Designing a minibinder against MntR

The starting design is a helical minibinder of 87 residues, set against the transcriptional regulator MntR from Spirochaetota. Nothing here is measured in a laboratory: both the structures and the binding effects are computational predictions.

Target sequence: MTEALEDYVEAIYILRGKDKTPVRIKNLATYLNLNKTTVVAAVKRLKESNLVNQEHYGYIFLTEDGEKKAFEIYNRHKVLKAFLMEVVKVDEKTAEEEACKMEHILSQETIYKMNLMIKKKPILKETKPS

Starting design: SDELRARIRELLEAMSPDKRDKAFDRTYLLRRELNGGKPVEGDADDAEDGDDEAMFKELLSDVESASPEELDEYYQIVEEIEEEEDQ

Co-folded model of the target and the binder:
Amino acid sequence: MTEALEDYVEAIYILRGKDKTPVRIKNLATYLNLNKTTVVAAVKRLKESNLVNQEHYGYIFLTEDGEKKAFEIYNRHKVLKAFLMEVVKVDEKTAEEEACKMEHILSQETIYKMNLMIKKKPILKETKPS
Amino acid sequence: SDELRARIRELLEAMSPDKRDKAFDRTYLLRRELNGGKPVEGDADDAEDGDDEAMFKELLSDVESASPEELDEYYQIVEEIEEEEDQ
């Protein structure tokens, strides 16, 4: 799956949230700041990869495989953002932008090890704020 | 019941366009659940957004044909939306 398609799958996952609010083409286009034609083409490719089903009125639903993939991508993004904020100490906006760029190139092993560093951050304590 | 059906219709018809859009989205999920988790039949193209007016009329038609149990679920959704503040 391409980096661009991963961004779409993650966006659908975020927009529907834990409440599983239905996601429409218009919602996805607005969130990603893209025109509808571009989003329609991307969703068609997600359908071909069996990651989403489309329904009438532009509704998009993740398949079982789409759910698993979206969760994997979302966790990878979350770990990277947390690592950048909590270990590297960059601000949230910078962490978000850089996590989005980095997450597609890092191996699962690297992400796993980064997550371990987050859990051990008291060991890497700053010399002082007190 | 016919009384509940009439009340739901009254609430839906009084809604702002923004609230009507929310009503369709939230009731679509309910209709899907009632259809065994499978797509609900409709006239709109899968690849594109539906026509707001046609979608709203379809919702009204579904309320007219709904069972008593379905009406209770529709009413809960519509009442919650009506209590929300417009933006």

The binder's second helix lays Phe24, Asp25 and Tyr28 against target Tyr59, while binder Arg32 pairs with target Glu55. A long acidic loop runs past target His56 and Lys36, and Met55 in the binder's third helix rests on target Arg24 and Tyr57. Each mutant is made from, and compared with, the best design so far, called the reference.

1. Do D25E and Y28R together help or harm binding? They are predicted to harm it greatly. In the reference, binder Asp25 pairs with target Arg24, and binder Tyr28 lies against target Tyr57, Tyr59 and Phe61. The mutant cannot be placed reliably, so its contacts are unknown, and neither change can be blamed alone.

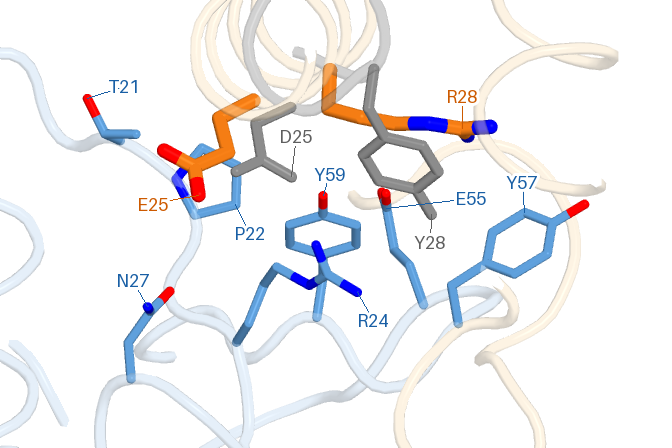
D25E and Y28R near target Arg24, Glu55 and Tyr59, with old side chains gray, new ones orange and target residues blue. The close-ups each come from a single predicted structure, whose polar contacts are dashed; the description keeps to bonds found in a majority of the models.

2. How does D49E alter recognition of the target? Predicted recognition is essentially unchanged, so the reference stays. The longer loop side chain gives up its contacts with target Lys26 but keeps the salt bridge to target Lys36, which may be enough.

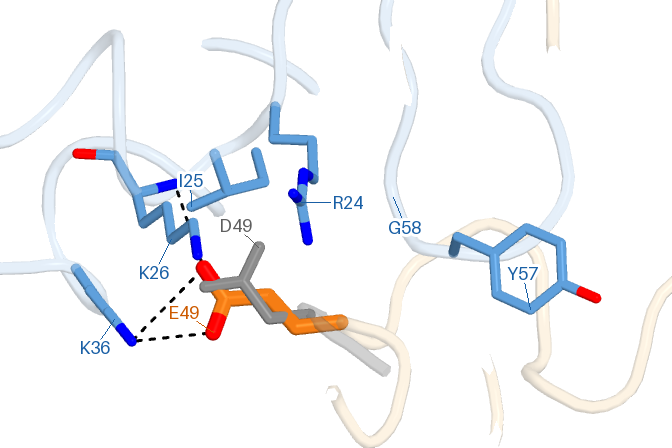
D49E beside target Lys26 and Lys36.

3. Is binding tighter, looser or the same with A47T? About the same, by prediction, and the change is set aside. In the binder's loop, alanine only grazes target Ile25, Val40 and Gln54, and threonine grazes just Val40, so little seems at stake.

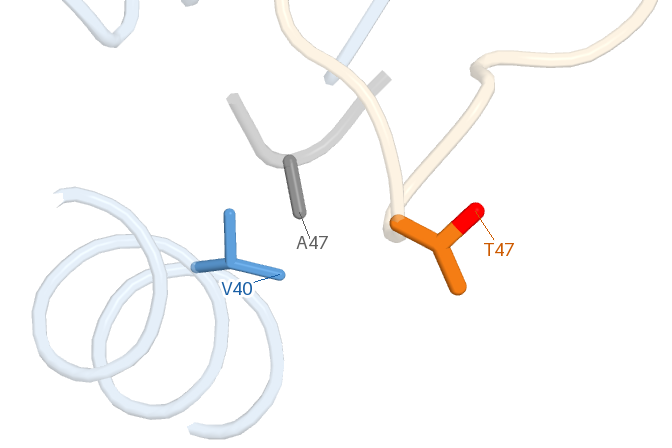
A47T near target Val40, with the old binder overlaid on the new pose.

4. Does E41Q help or harm predicted binding? Neither, really, and the reference stands. Glutamate and glutamine both merely brush target His56, suggesting that the charge of this loop residue matters little here.

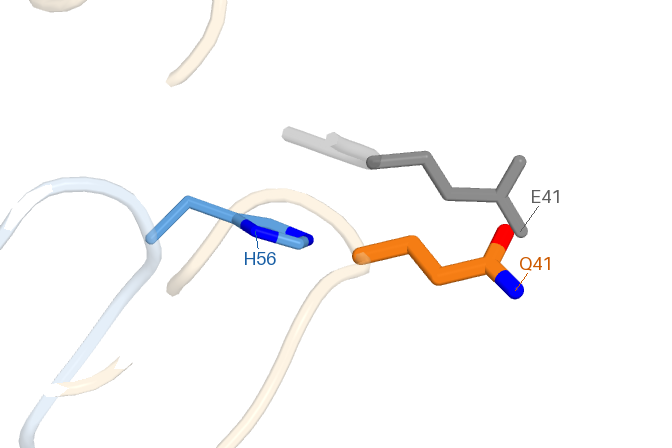
E41Q next to target His56.

5. What does R32K do to recognition? It stays much the same in the model, and arginine is retained. Lysine preserves the second helix's salt bridge to target Glu55 but loses the packing against Glu55 and Phe61. Binder Leu29 now reaches target Phe61, perhaps compensating.

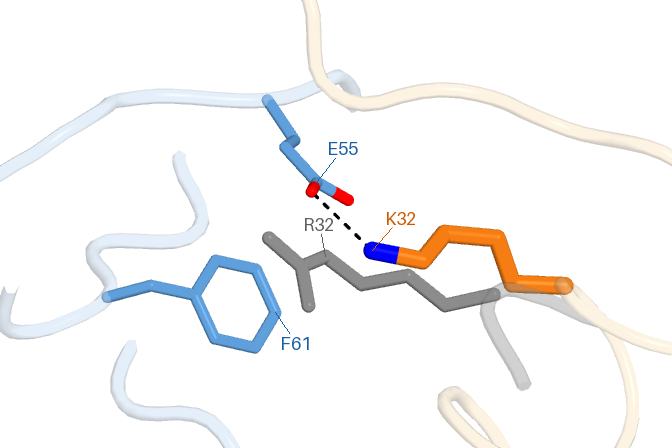
R32K with target Glu55 and Phe61.

6. What is the verdict on R26K with A47T? Predicted binding is tighter, and this mutant becomes the reference. Binder Arg26 has no lasting contact, whereas its replacement lightly touches target Asp19; binder Thr47 makes only glancing contacts. Binder Phe24 and Asp25 gain backbone hydrogen bonds to target Tyr59, though some aromatic packing is lost. Since A47T alone is neutral, the lysine or the combination probably accounts for the gain, but the contacts do not clearly show how.

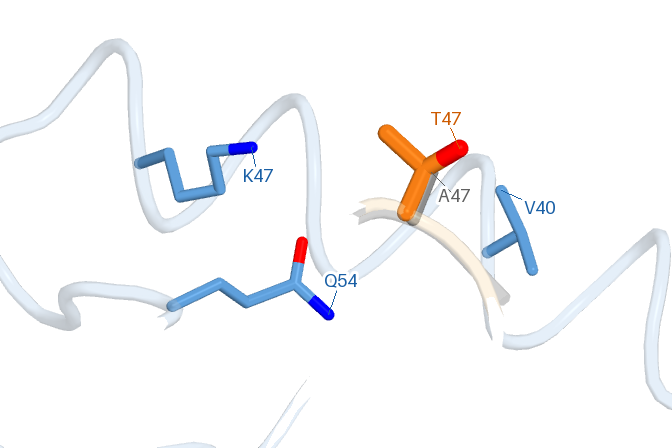
A47T among target Val40, Lys47 and Gln54.

7. Is D25A a help or a harm? It helps predicted binding and is carried forward. Alanine gives up aspartate's side-chain hydrogen bond to target Tyr59, keeps the backbone one and nestles against that tyrosine. Binder Phe24 regains its packing against target Tyr57 and Tyr59, and binder Lys26 forms a salt bridge with target Asp19. A small nonpolar group plausibly suits this aromatic surface better than a carboxylate, which is costly to strip of water.

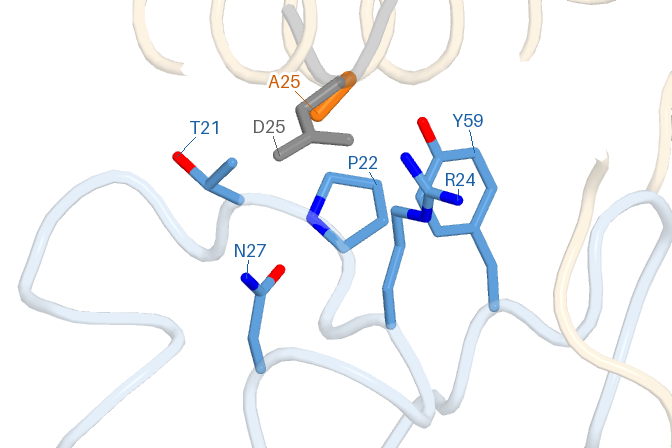
D25A beside target Thr21, Pro22 and Tyr59.

8. How does F24H affect the way the binder recognises MntR? Predicted recognition improves, giving a new reference. Histidine lies against target Tyr57 and Tyr59 as phenylalanine does, and adds a hydrogen bond to Tyr59. A ring with polar atoms seems a good match for tyrosine. Elsewhere, binder Asp46 gains a hydrogen bond to the backbone of target Tyr57, and binder Met55 reaches target Tyr59.

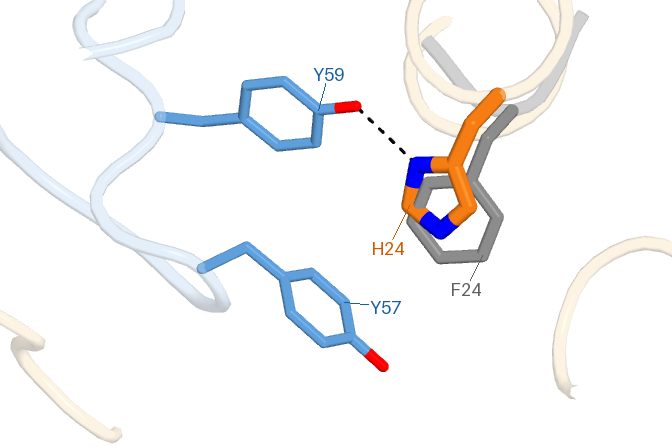
F24H against target Tyr57 and Tyr59.

9. Do R32V and E41V leave binding tighter, looser or the same? Far looser in the prediction, and both are dropped. Binder Val32 still touches target Phe61 but cannot pair with Glu55, and binder position 41 loses its backbone hydrogen bond to target His56. The earlier tolerance of lysine at 32 points toward the missing salt bridge, although neither valine is tested alone.

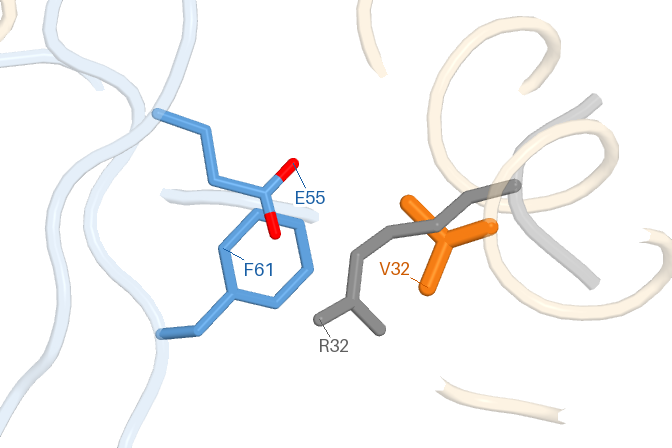
R32V with target Glu55 and Phe61.

10. Does D46T help or harm? Neither, as computed, so aspartate stays. This loop residue trades its contact with target His56 and its hydrogen bond to the Tyr57 backbone for packing against target Gln54 and Glu55. That hydrogen bond appears dispensable.

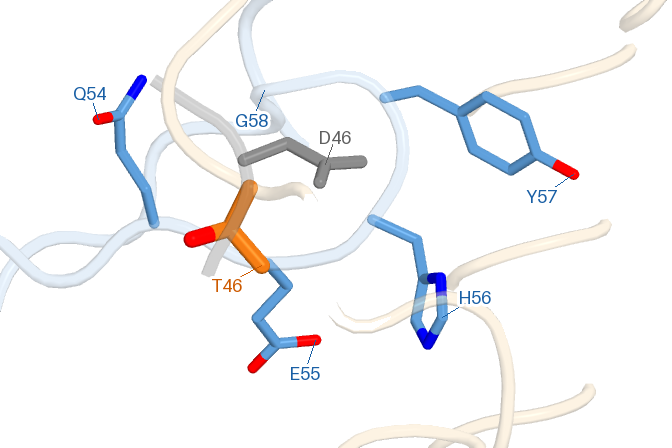
D46T along target Gln54, Glu55, His56 and Tyr57.

11. How do D49E and E79R alter recognition? Hardly at all in the model, and neither is kept. Binder Glu49 lets go of target Arg24, Ile25 and Lys26 but again holds the salt bridge to Lys36. Position 79, in the binder's fourth helix, makes no lasting contact with either side chain.

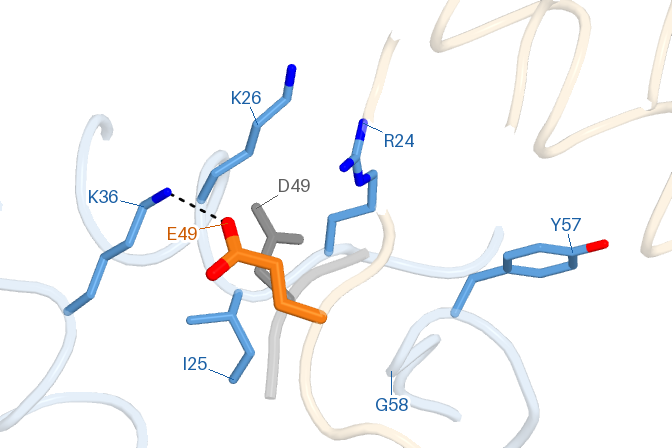
D49E near target Arg24, Ile25, Lys26 and Lys36.

12. Is binding tighter, looser or the same with E48Y? It is predicted to be looser, so glutamate remains. Both side chains only skim target Tyr57 and Gly58. Binder Asp46 loses its hold on target His56 and Tyr57, but D46T sheds those contacts without penalty, so the result is largely unexplained.

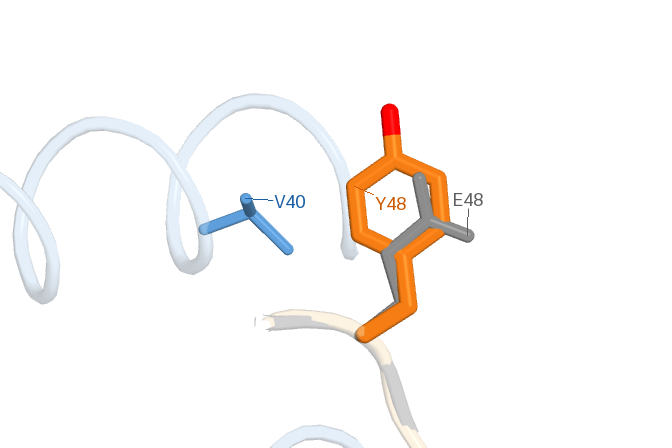
E48Y shown with target Val40.

13. Do Y28K and E48D help or harm binding? They do great harm to predicted binding and are discarded. Binder Lys28 forms a salt bridge with target Glu55 and still touches Tyr59 and Phe61, but no longer His56. Binder position 48 remains at the fringe. A flexible charged chain may be a poor substitute for a ring among aromatic neighbours, though E48D could share the blame.

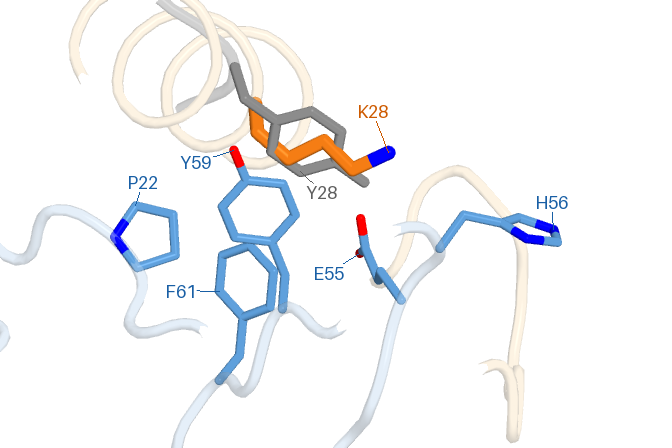
Y28K among target Glu55, His56, Tyr59 and Phe61.

14. How does D49E alone alter recognition by the present reference? Predicted recognition is about the same, and aspartate stays. Glutamate keeps the salt bridges to target Arg24 and Lys36 and adds a hydrogen bond to the backbone of target Lys26. Negative charge seems to matter more than length at this basic patch.

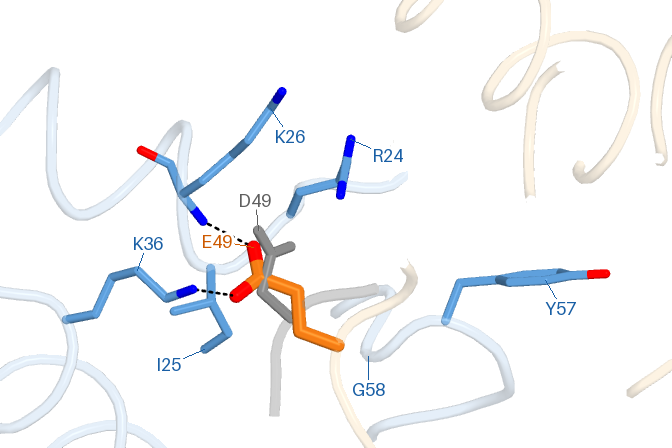
D49E with target Arg24, Lys26 and Lys36.

15. What is the verdict on A44H with M55Y? Modelled binding is looser, and the reference holds. Binder Tyr55 keeps methionine's partners, target Arg24, Tyr57 and Tyr59, and adds a hydrogen bond to the Tyr57 backbone, but binder His24 loses its packing there. Binder position 44 touches only lightly before and after. The larger ring may crowd the site, though the two changes are not separated.

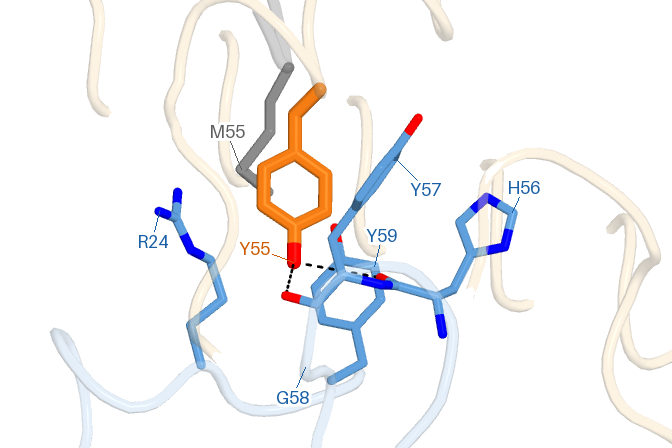
M55Y among target Arg24, Tyr57 and Tyr59.

16. Does M55I help or harm? It harms predicted binding and is not kept. Where methionine rests on target Arg24, Tyr57 and Tyr59, isoleucine scarcely reaches Arg24. The shorter, branched chain probably cannot span this surface.

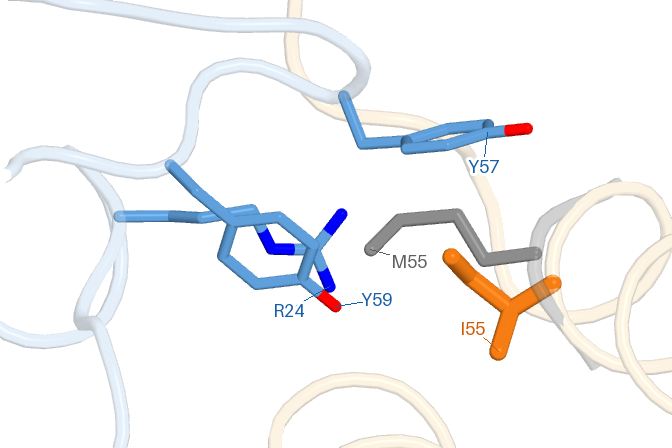
M55I with target Arg24, Tyr57 and Tyr59.

17. What does D21S do to recognition? It is predicted to change little, so the reference stays. This second-helix residue exchanges salt bridges with target Arg24 and Lys26 for a hydrogen bond to Arg24. Other binder acids serve the same patch, which may soften the loss.

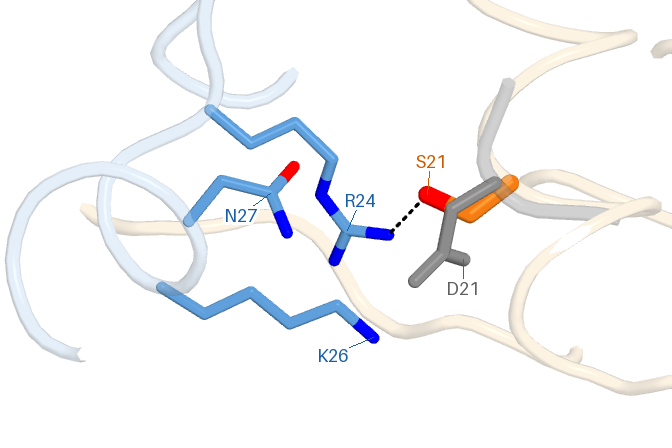
D21S near target Arg24, Lys26 and Asn27.

18. Do D45T and M55F make binding tighter, looser or the same? Looser, by prediction, and both are left out. Binder Thr45 loses aspartate's salt bridge to target Lys47, while binder Phe55 contacts target Arg24 and Tyr57 but misses Tyr59. Either loss could be responsible.

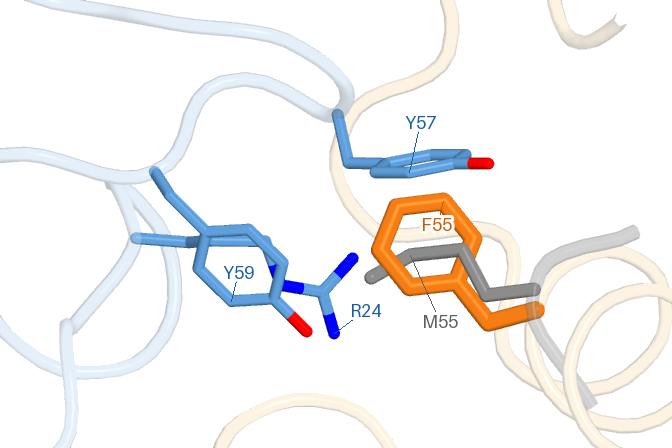
M55F beside target Arg24, Tyr57 and Tyr59.

The best design overall is mutant 8, which carries F24H, D25A, R26K and A47T. It is predicted to bind far better than the starting design, and its interface is modelled with confidence.

Final design: SDELRARIRELLEAMSPDKRDKAHAKTYLLRRELNGGKPVEGDADDTEDGDDEAMFKELLSDVESASPEELDEYYQIVEEIEEEEDQ

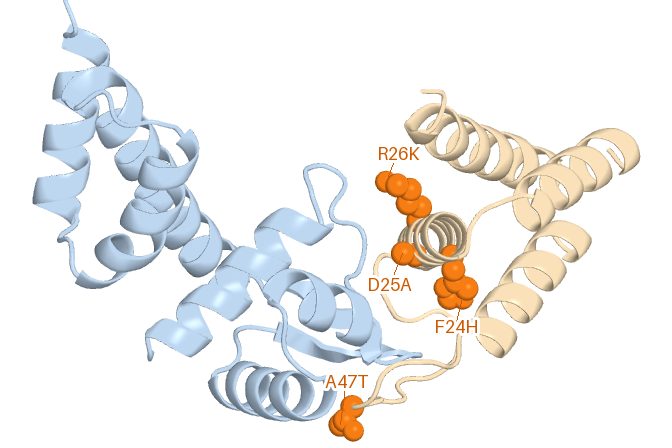
The final complex, with the target pale blue, the binder pale orange and the side chains changed by F24H, D25A, R26K and A47T as orange spheres.

What does this target want from a binder? The predictions favor close packing around target Tyr57, Tyr59 and Phe61. On the binder, that means a hydrogen-bonding ring at 24, a small nonpolar residue at 25, a long, flexible methionine at 55 and probably tyrosine at 28, which is only replaced alongside other changes.

Around this core, the predictions favor complementary charges: binder arginine or lysine at 32 for target Glu55, either acid at 49 for target Lys36, and probably lysine at 26 for target Asp19. The binder tolerates serine at 21, glutamine at 41 and threonine at 46. The changes to avoid are isoleucine at 55 and tyrosine at 48 and, on the less certain evidence of paired changes, an aromatic ring at 55, a positive charge at 28 or the loss of one at 32.